The target is the Toprim domain of a probable DNA topoisomerase 2 from Dictyostelium discoideum: CTLILTEGDSAKSLATAGISVVGKDHYGAFPLKGKLLNVRDQSTKVINNDEINNIVTILGLKYGKVYETLSDLRYGHLMIMTDQDHDGSHIKGLIINMVHHFWPTLLRMPGFLV

The starting design is a 74-residue minibinder: SSSSMTKKEMIEYLEDLLKKAKKDNFEDGVELVKRALEYLKNNDLTNKQANILMSLVEIELERLEEEHEKKKKQ

The predicted pose of the binder on its target:
């Protein structure tokens, strides 16, 4: 399955349209609400952020676990859709950096980050 | 697949895929490509928005192609 994280009204509308085209069976969307801008710093702030923890739970990730296969995840593919502005680029980077910090092997697996 | 394709180029690409899918009796692919074409032709998307939509379509098309190829080998 593919999880689509959206930030911004344009990205949310596009994700809804995309799911209507490809179908809902293997695709889910989770809208972000901008609270991620509050976790610019260390991993301690990332762990305590409600939006980050929701993403981790939805993906089925466990802190401290090393993943060698995507089959242990609820969603084996992650797509990040943001509006093409400064805040959107920053949020995309925060999510990628969070995954890189806690589960670096996932970013090395082909197909996980779309 | 190029992330810089124009909307016109995407439509031409999908029309070619539709022709190939029909020839190969790839029914799930035909239906996906028809929905994608209808959306692109009927909605006023920027090229960037259309490319993002195409990324989703290509992911699903690859999944369906794998299923189709497995059926042909049974």
């Amino acid at each position: 399955c593919t999880l689509i994280l959206t930030e911004g009204d344009s990205a949310k509308s596009l994700a809804t349209a995309g799911i209507s085209v490809v179908g809902k069976d293997h695709y889910g969307a989770f809208p972000l609400k901008g609270k991620l801008l509050n976790v610019r710093d260390q991993s301690t702030k990332v762990i305590n952020n409600d939006e980050i923890n929701n993403i981790v739970t939805i993906l089925g990730l466990k802190y401290g676990k090393v993943y060698e296969t995507l089959s242990d995840l609820r969603y084996g593919h992650l797509m990040i859709m943001t509006d093409q502005d400064h805040d959107g680029s920053h949020i995309k980077g925060l999510i990628i950096n969070m995954v890189h910090h806690f589960w670096p092997t996932l970013l090395r697996m082909p197909g996980f980050l779309v | 697949s190029s992330s810089s394709m124009t909307k016109k180029e995407m439509i031409e690409y999908l029309e070619d895929l539709l022709k190939k899918a029909k020839k190969d009796n790839f029914e799930d692919g035909v239906e996906l490509v028809k929905r994608a074409l209808e959306y692109l032709k009927n909605n006023d998307l920027t090229n960037k928005q259309a490319n993002i939509l195409m990324s989703l379509v290509e992911i699903e098309l690859e999944r369906l192609e794998e299923e189709h190829e497995k059926k042909k080998k049974q």

The binder's helix 3 lies across a largely hydrophobic target surface, where Leu14, Gly18, Val21 and Val22 on a helix adjoin Ile4, Tyr27, Met79 and Met81 on strands. Its helix 2 sits beside the target's Val21. All structures and binding outcomes here are model predictions, not measurements. Mutations always refer to the binder.

## Round 1: Ile52Gln

Ile52, in helix 3, rests against the target's Leu14 and Met81. According to the prediction, Ile52Gln binds better than the starting design, and it becomes the running best. Glutamine keeps those contacts and adds Met79, perhaps because its unbranched side chain reaches farther.

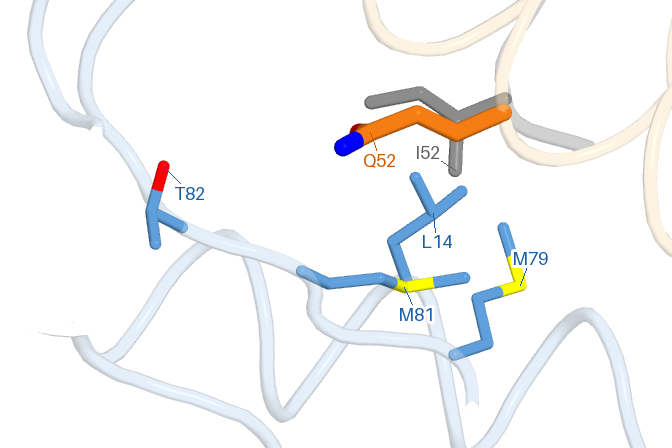
Ile52Gln near Leu14, Met79, Met81 and Thr82, with the old side chain gray, the new one orange and target residues blue. In every panel, a dashed line is a polar contact in that particular model; some don't hold up in repeat predictions, and the text doesn't count them.

## Round 2: Arg35Tyr

Arg35, in helix 2, touches the target's Val21 and hydrogen-bonds to its backbone. The predicted binding verdict on Arg35Tyr is much worse, and Arg35 stays. The model cannot place the binder reliably; a rigid ring may fit poorly here.

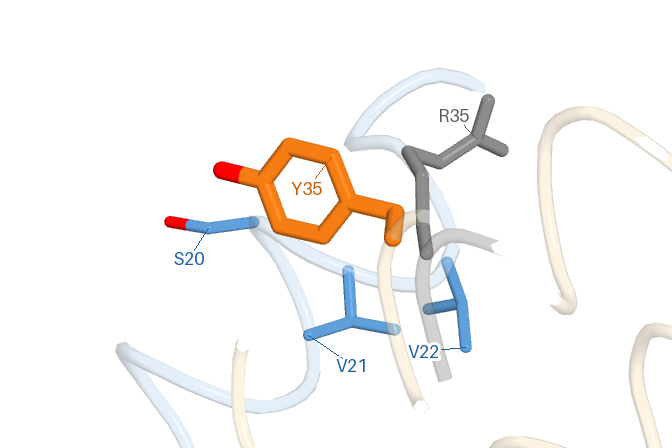
Arg35Tyr near the target's Ser20, Val21 and Val22.

## Round 3: Glu60Met

Glu60, in helix 3, contacts the target's Val22 and Tyr27, with hydrogen bonding to Tyr27 that includes a backbone interaction. Our model estimates that Glu60Met greatly diminishes binding, so it is dropped. No dependable complex emerges, plausibly because methionine cannot replace the carboxylate's hydrogen bonding.

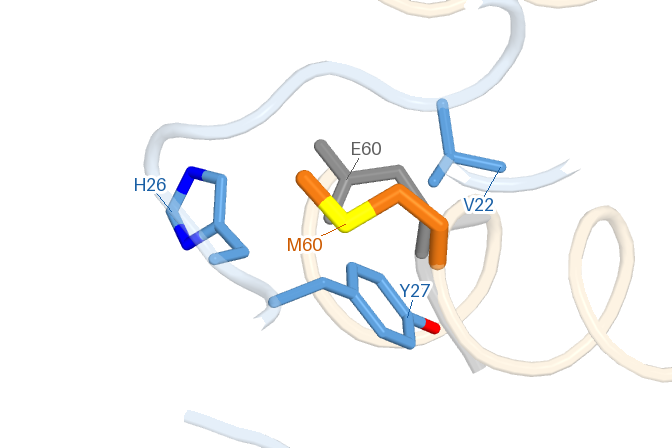
Glu60Met near the target's Val22, His26 and Tyr27.

## Round 4: Leu56Met

Leu56, midway along helix 3, nestles among the target's Ile4, Gly18, Tyr27, Met79 and Met81. The predicted outcome of Leu56Met is a loss, and leucine stays. Methionine adds Ile19, Val22 and a backbone hydrogen bond with Tyr27, but the binder's Ile59 loses touch with Tyr27. Shape may matter more than reach in this pocket.

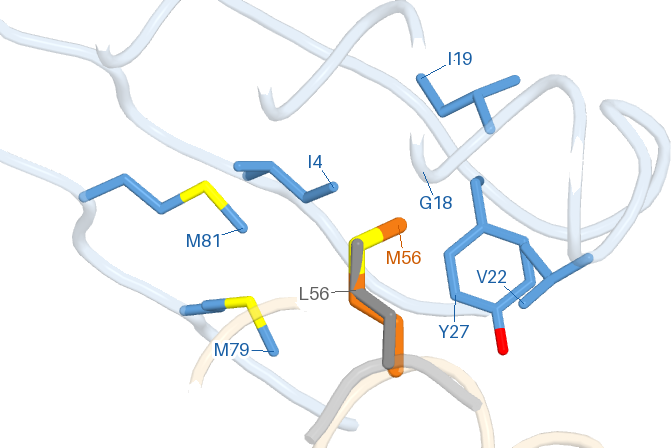
Leu56Met among the target's Ile4, Gly18, Tyr27, Met79 and Met81.

## Round 5: Leu56Tyr

Leu56Tyr puts an aromatic ring in leucine's place in that pocket. The computed call on binding is strongly unfavorable, and the mutation is discarded. The binder's position becomes uncertain, suggesting that tyrosine is too bulky.

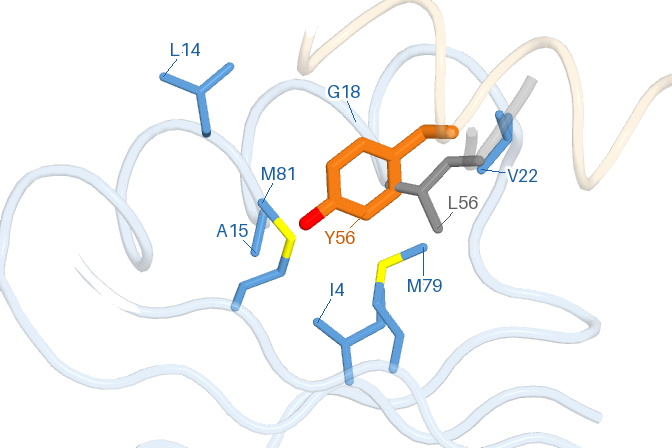
Leu56Tyr among the target's Ile4, Leu14, Gly18, Met79 and Met81.

## Round 6: Ser3His/Ile59His

Ser3, in a loop, has no lasting target contact; Ile59, in helix 3, touches the target's Tyr27 and Val114. Our model suggests that the pair enhances recognition, and both mutations enter the running best.

His59 keeps those contacts, adds His77 and hydrogen-bonds to Thr2. Elsewhere, the binder's Gln49 gains a hydrogen bond to Ser10, Gln52 gains one to the Thr82 backbone, and Leu56 reaches Val22. His3 stays clear of the target, so His59, whose ring can both pack and hydrogen-bond, is the likelier contributor, although neither is tested alone.

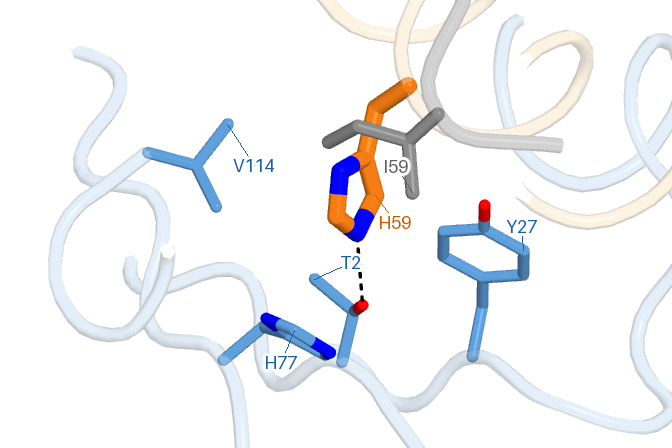
Ile59His near the target's Thr2, Tyr27, His77 and Val114.

## Round 7: Ala36Lys/Leu56Ile

Ala36, in helix 2, grazes the target's Val21, while Leu56 fills the hydrophobic pocket. According to the prediction, this variant binds far worse than the running best, and neither mutation is kept.

Lys36 remains peripheral. Ile56 loses Tyr27, and Gln49 loses its bond to Ser10, although Arg35 and Lys48 gain bonds to the target backbone at Ser20 and Asp83. Isoleucine's branching near the backbone may suit the pocket poorly, but lysine could share the blame.

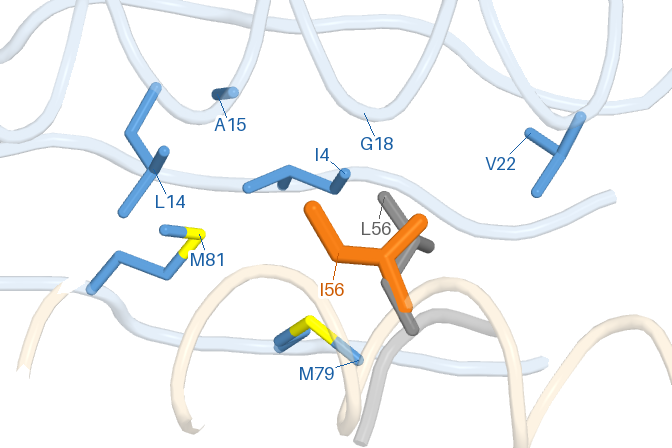
Leu56Ile among the target's Ile4, Gly18, Val22, Met79 and Met81.

## Round 8: Glu62Gln

Glu62, in helix 3, has no persistent partner on the target. The predicted binding verdict on Glu62Gln is steady, and the running best stands. Glutamine finds no partner either, so this charge probably matters little.

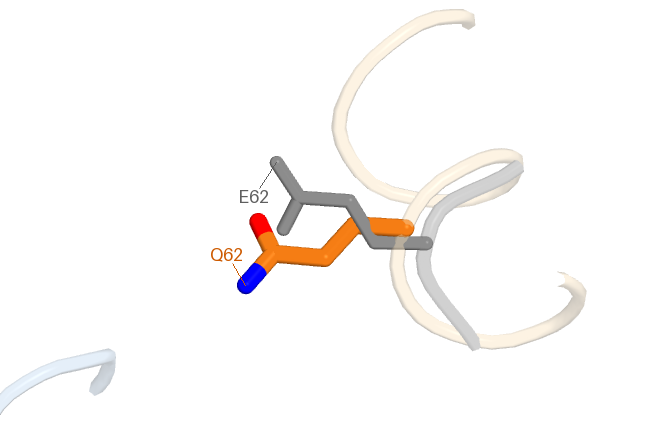
Glu62Gln, with no target residue close enough to draw.

## Round 9: Arg35Tyr

Arg35Tyr returns on the current running best, where arginine still touches the target's Val21 and bonds to its backbone. Our model estimates that it sharply diminishes binding, and it is rejected again. Tyrosine contacts Val21 without the hydrogen bond; either that loss or the ring's bulk could be responsible.

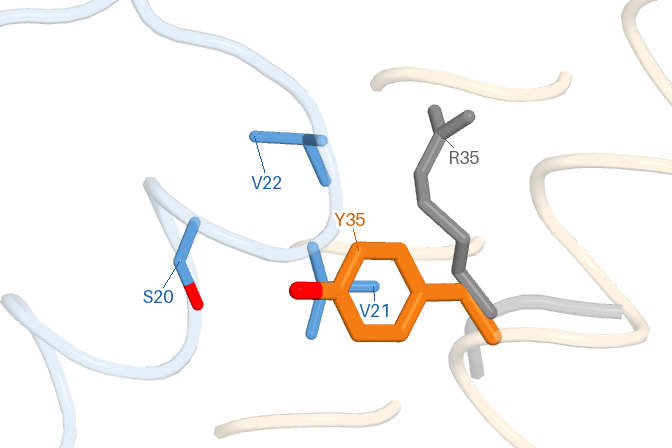
Arg35Tyr beside the target's Ser20, Val21 and Val22.

## Round 10: Leu53Val

Leu53, in helix 3, now only brushes the target's Leu14 and Gly18. The predicted outcome of Leu53Val is essentially no change, and leucine stays. Valine settles against Leu14 while Gln49 loses its bond to Ser10, effects that may offset each other.

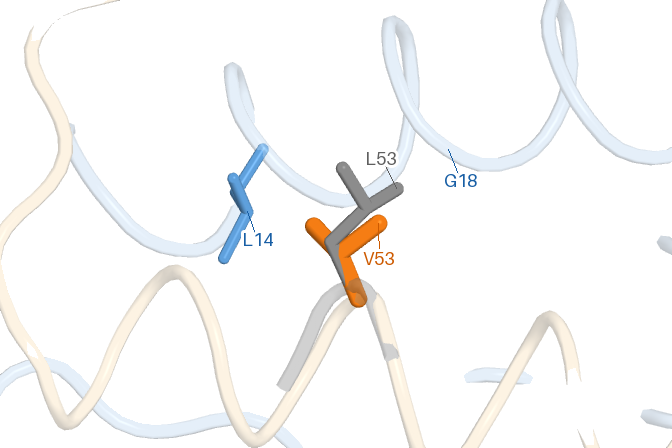
Leu53Val near the target's Leu14 and Gly18.

## Round 11: Lys48Leu

Lys48, early in helix 3, now contacts the target's Asp83 and forms a salt bridge with Asp85. The computed call on Lys48Leu is neutral for binding, so it is not adopted. Leucine lies against Asp83 and Gln84, suggesting that the salt bridge is dispensable.

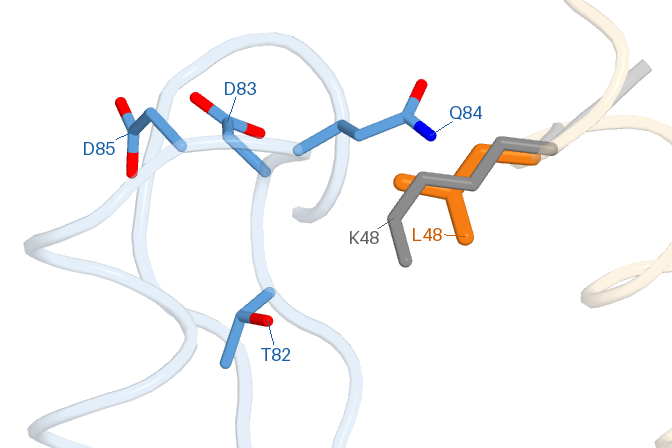
Lys48Leu near the target's Thr82, Asp83, Gln84 and Asp85.

## Round 12: Arg35Glu/Glu60Ser

Arg35 bonds to the target's Val21 backbone, and Glu60 engages Val22 and Tyr27. Our model suggests that the pair hinders recognition, and both are dropped.

Glu35 scarcely reaches Val21. Ser60 keeps both neighbors and hydrogen-bonds to Tyr27, but the backbone interaction disappears. The binder's Arg63 shifts from His26 to His77, and His59 gains Met79. Either the charge reversal or the shorter side chain at 60 could explain the loss.

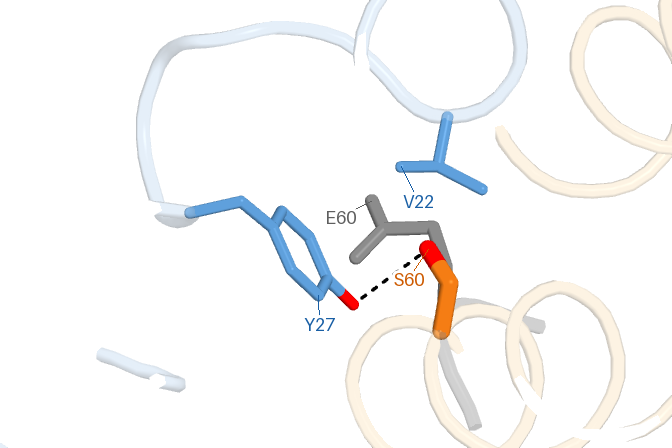
Glu60Ser near the target's Val22 and Tyr27.

## Round 13: Leu32Val

Leu32, in helix 2, leans on the target's Val21 and Val22. According to the prediction, Leu32Val binds about as well as the running best, which is retained. Valine only skims Val21, so this packing appears to contribute little.

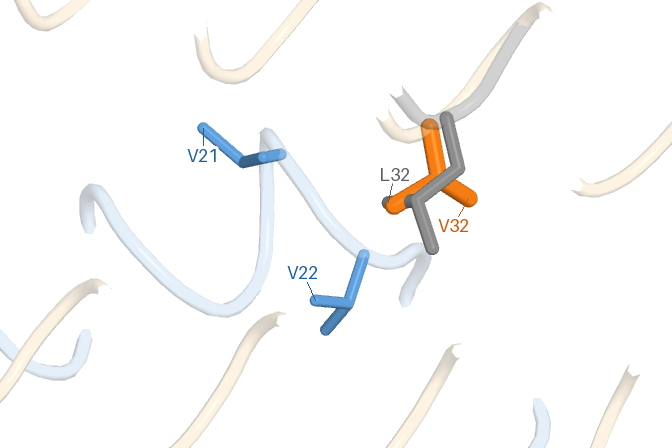
Leu32Val near the target's Val21 and Val22.

## Round 14: Ala36Glu

Ala36 sits at the fringe of the target's Val21. The predicted binding verdict on Ala36Glu is steady, and alanine stays. Glutamate makes equally faint contact, probably leaving its charge in solvent.

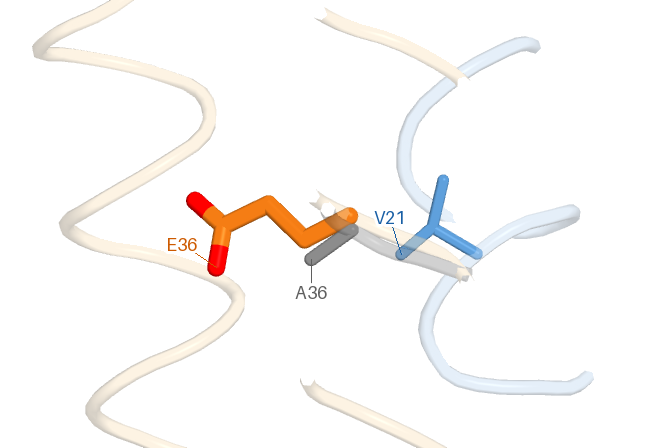
Ala36Glu near the target's Val21.

## Round 15: Arg35Phe/Gln52Ile

Arg35 bonds to the target's Val21 backbone; Gln52 touches Leu14 and Met81 and bonds to the Thr82 backbone. Our model estimates that the pair greatly diminishes binding, and neither is kept. No reliable arrangement is found. Both mutations are suspect, since one installs another ring at 35 and the other undoes round 1.

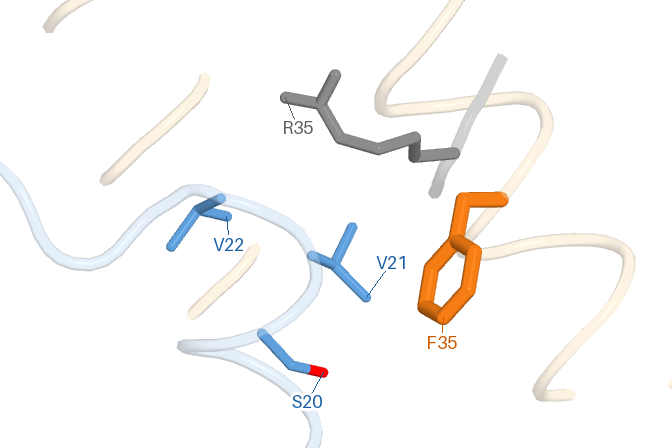
Arg35Phe near the target's Ser20, Val21 and Val22.

## Round 16: Arg35Lys/Gln49Glu

Arg35 engages the target's Val21, while Gln49, in helix 3, touches Leu14 and hydrogen-bonds to Ser10. The predicted outcome for engagement is little change, and the running best stands. Glu49 preserves both interactions, presumably because it too accepts hydrogen bonds. Lys35 touches Val21 without bonding to it, and Gln52 loses Leu14.

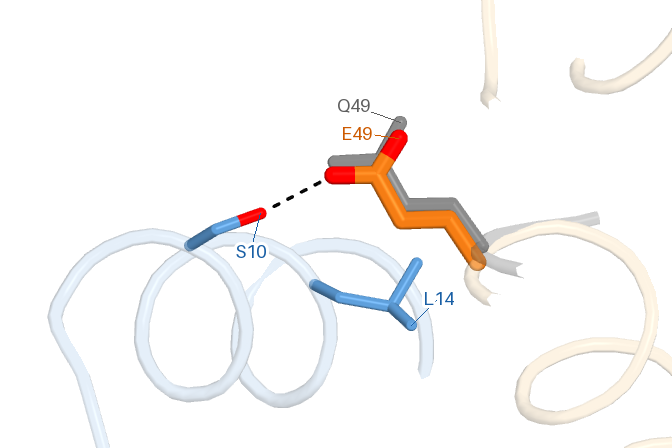
Gln49Glu near the target's Ser10 and Leu14.

## Round 17: Arg35Asn

Arg35Asn shortens the side chain that bonds to the target's Val21 backbone. The computed call on binding is neutral, and arginine stays. Asparagine hardly reaches Val21, so the hydrogen bond seems expendable, and tyrosine's penalty more likely comes from its ring.

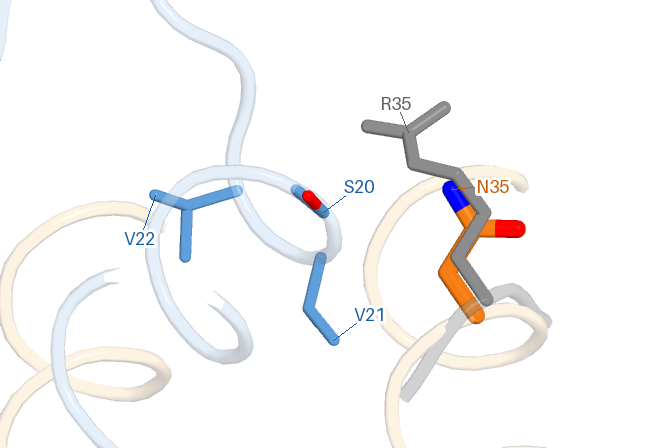
Arg35Asn near the target's Ser20, Val21 and Val22.

## Round 18: Lys48His

Lys48 touches the target's Asp83 and pairs with Asp85. Our model suggests that Lys48His enhances recognition, and it joins the running best. Histidine rests against Gln84 and hydrogen-bonds to the Thr82 backbone, although Gln52 loses Leu14 and Glu60 loses its backbone interaction with Tyr27. Since leucine brings no predicted gain here, the new hydrogen bond is a plausible cause.

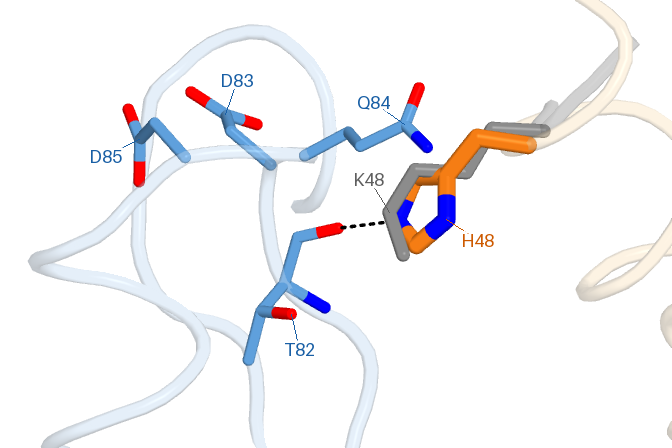
Lys48His near the target's Thr82, Asp83, Gln84 and Asp85.

## The final design

The overall best carries Ser3His/Lys48His/Ile52Gln/Ile59His: SSHSMTKKEMIEYLEDLLKKAKKDNFEDGVELVKRALEYLKNNDLTNHQANQLMSLVEHELERLEEEHEKKKKQ

It is predicted to bind far better than the starting design, with a confidently modelled interface.

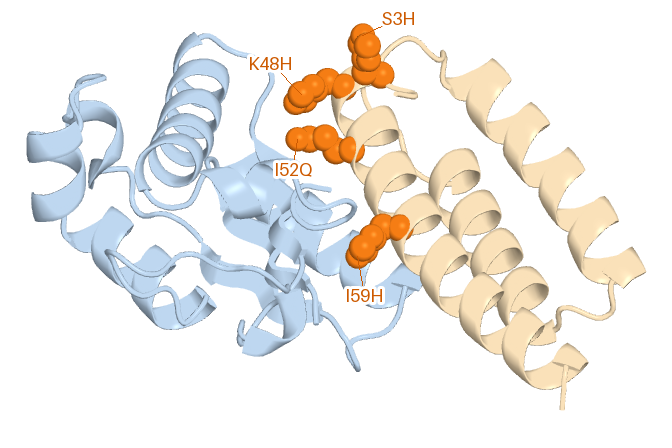
The final complex, with the target pale blue, the binder pale orange and the mutated side chains as orange spheres.

## What this target wants

The predictions favor a hydrophobic anchor flanked by hydrogen-bonding side chains along the binder's helix 3. Leucine at 56 suits the target pocket formed by Ile4, Gly18, Val22, Tyr27, Met79 and Met81. On one side, the binder's His48 and Gln52 engage the Thr82 backbone, and glutamine or glutamate at 49 meets Ser10. On the other, the binder's His59 reaches Thr2, Glu60 bonds to Tyr27, and Arg63 bonds to His26.

Binder positions 32, 53 and 62 tolerate conservative changes, and 36 accepts glutamate. Position 35 accommodates arginine, lysine or asparagine. The predictions argue against aromatic rings at 35, methionine or tyrosine at 56, and methionine at 60. Isoleucine at 56, lysine at 36, glutamate at 35 and serine at 60 also warrant caution, though each appears only alongside another mutation.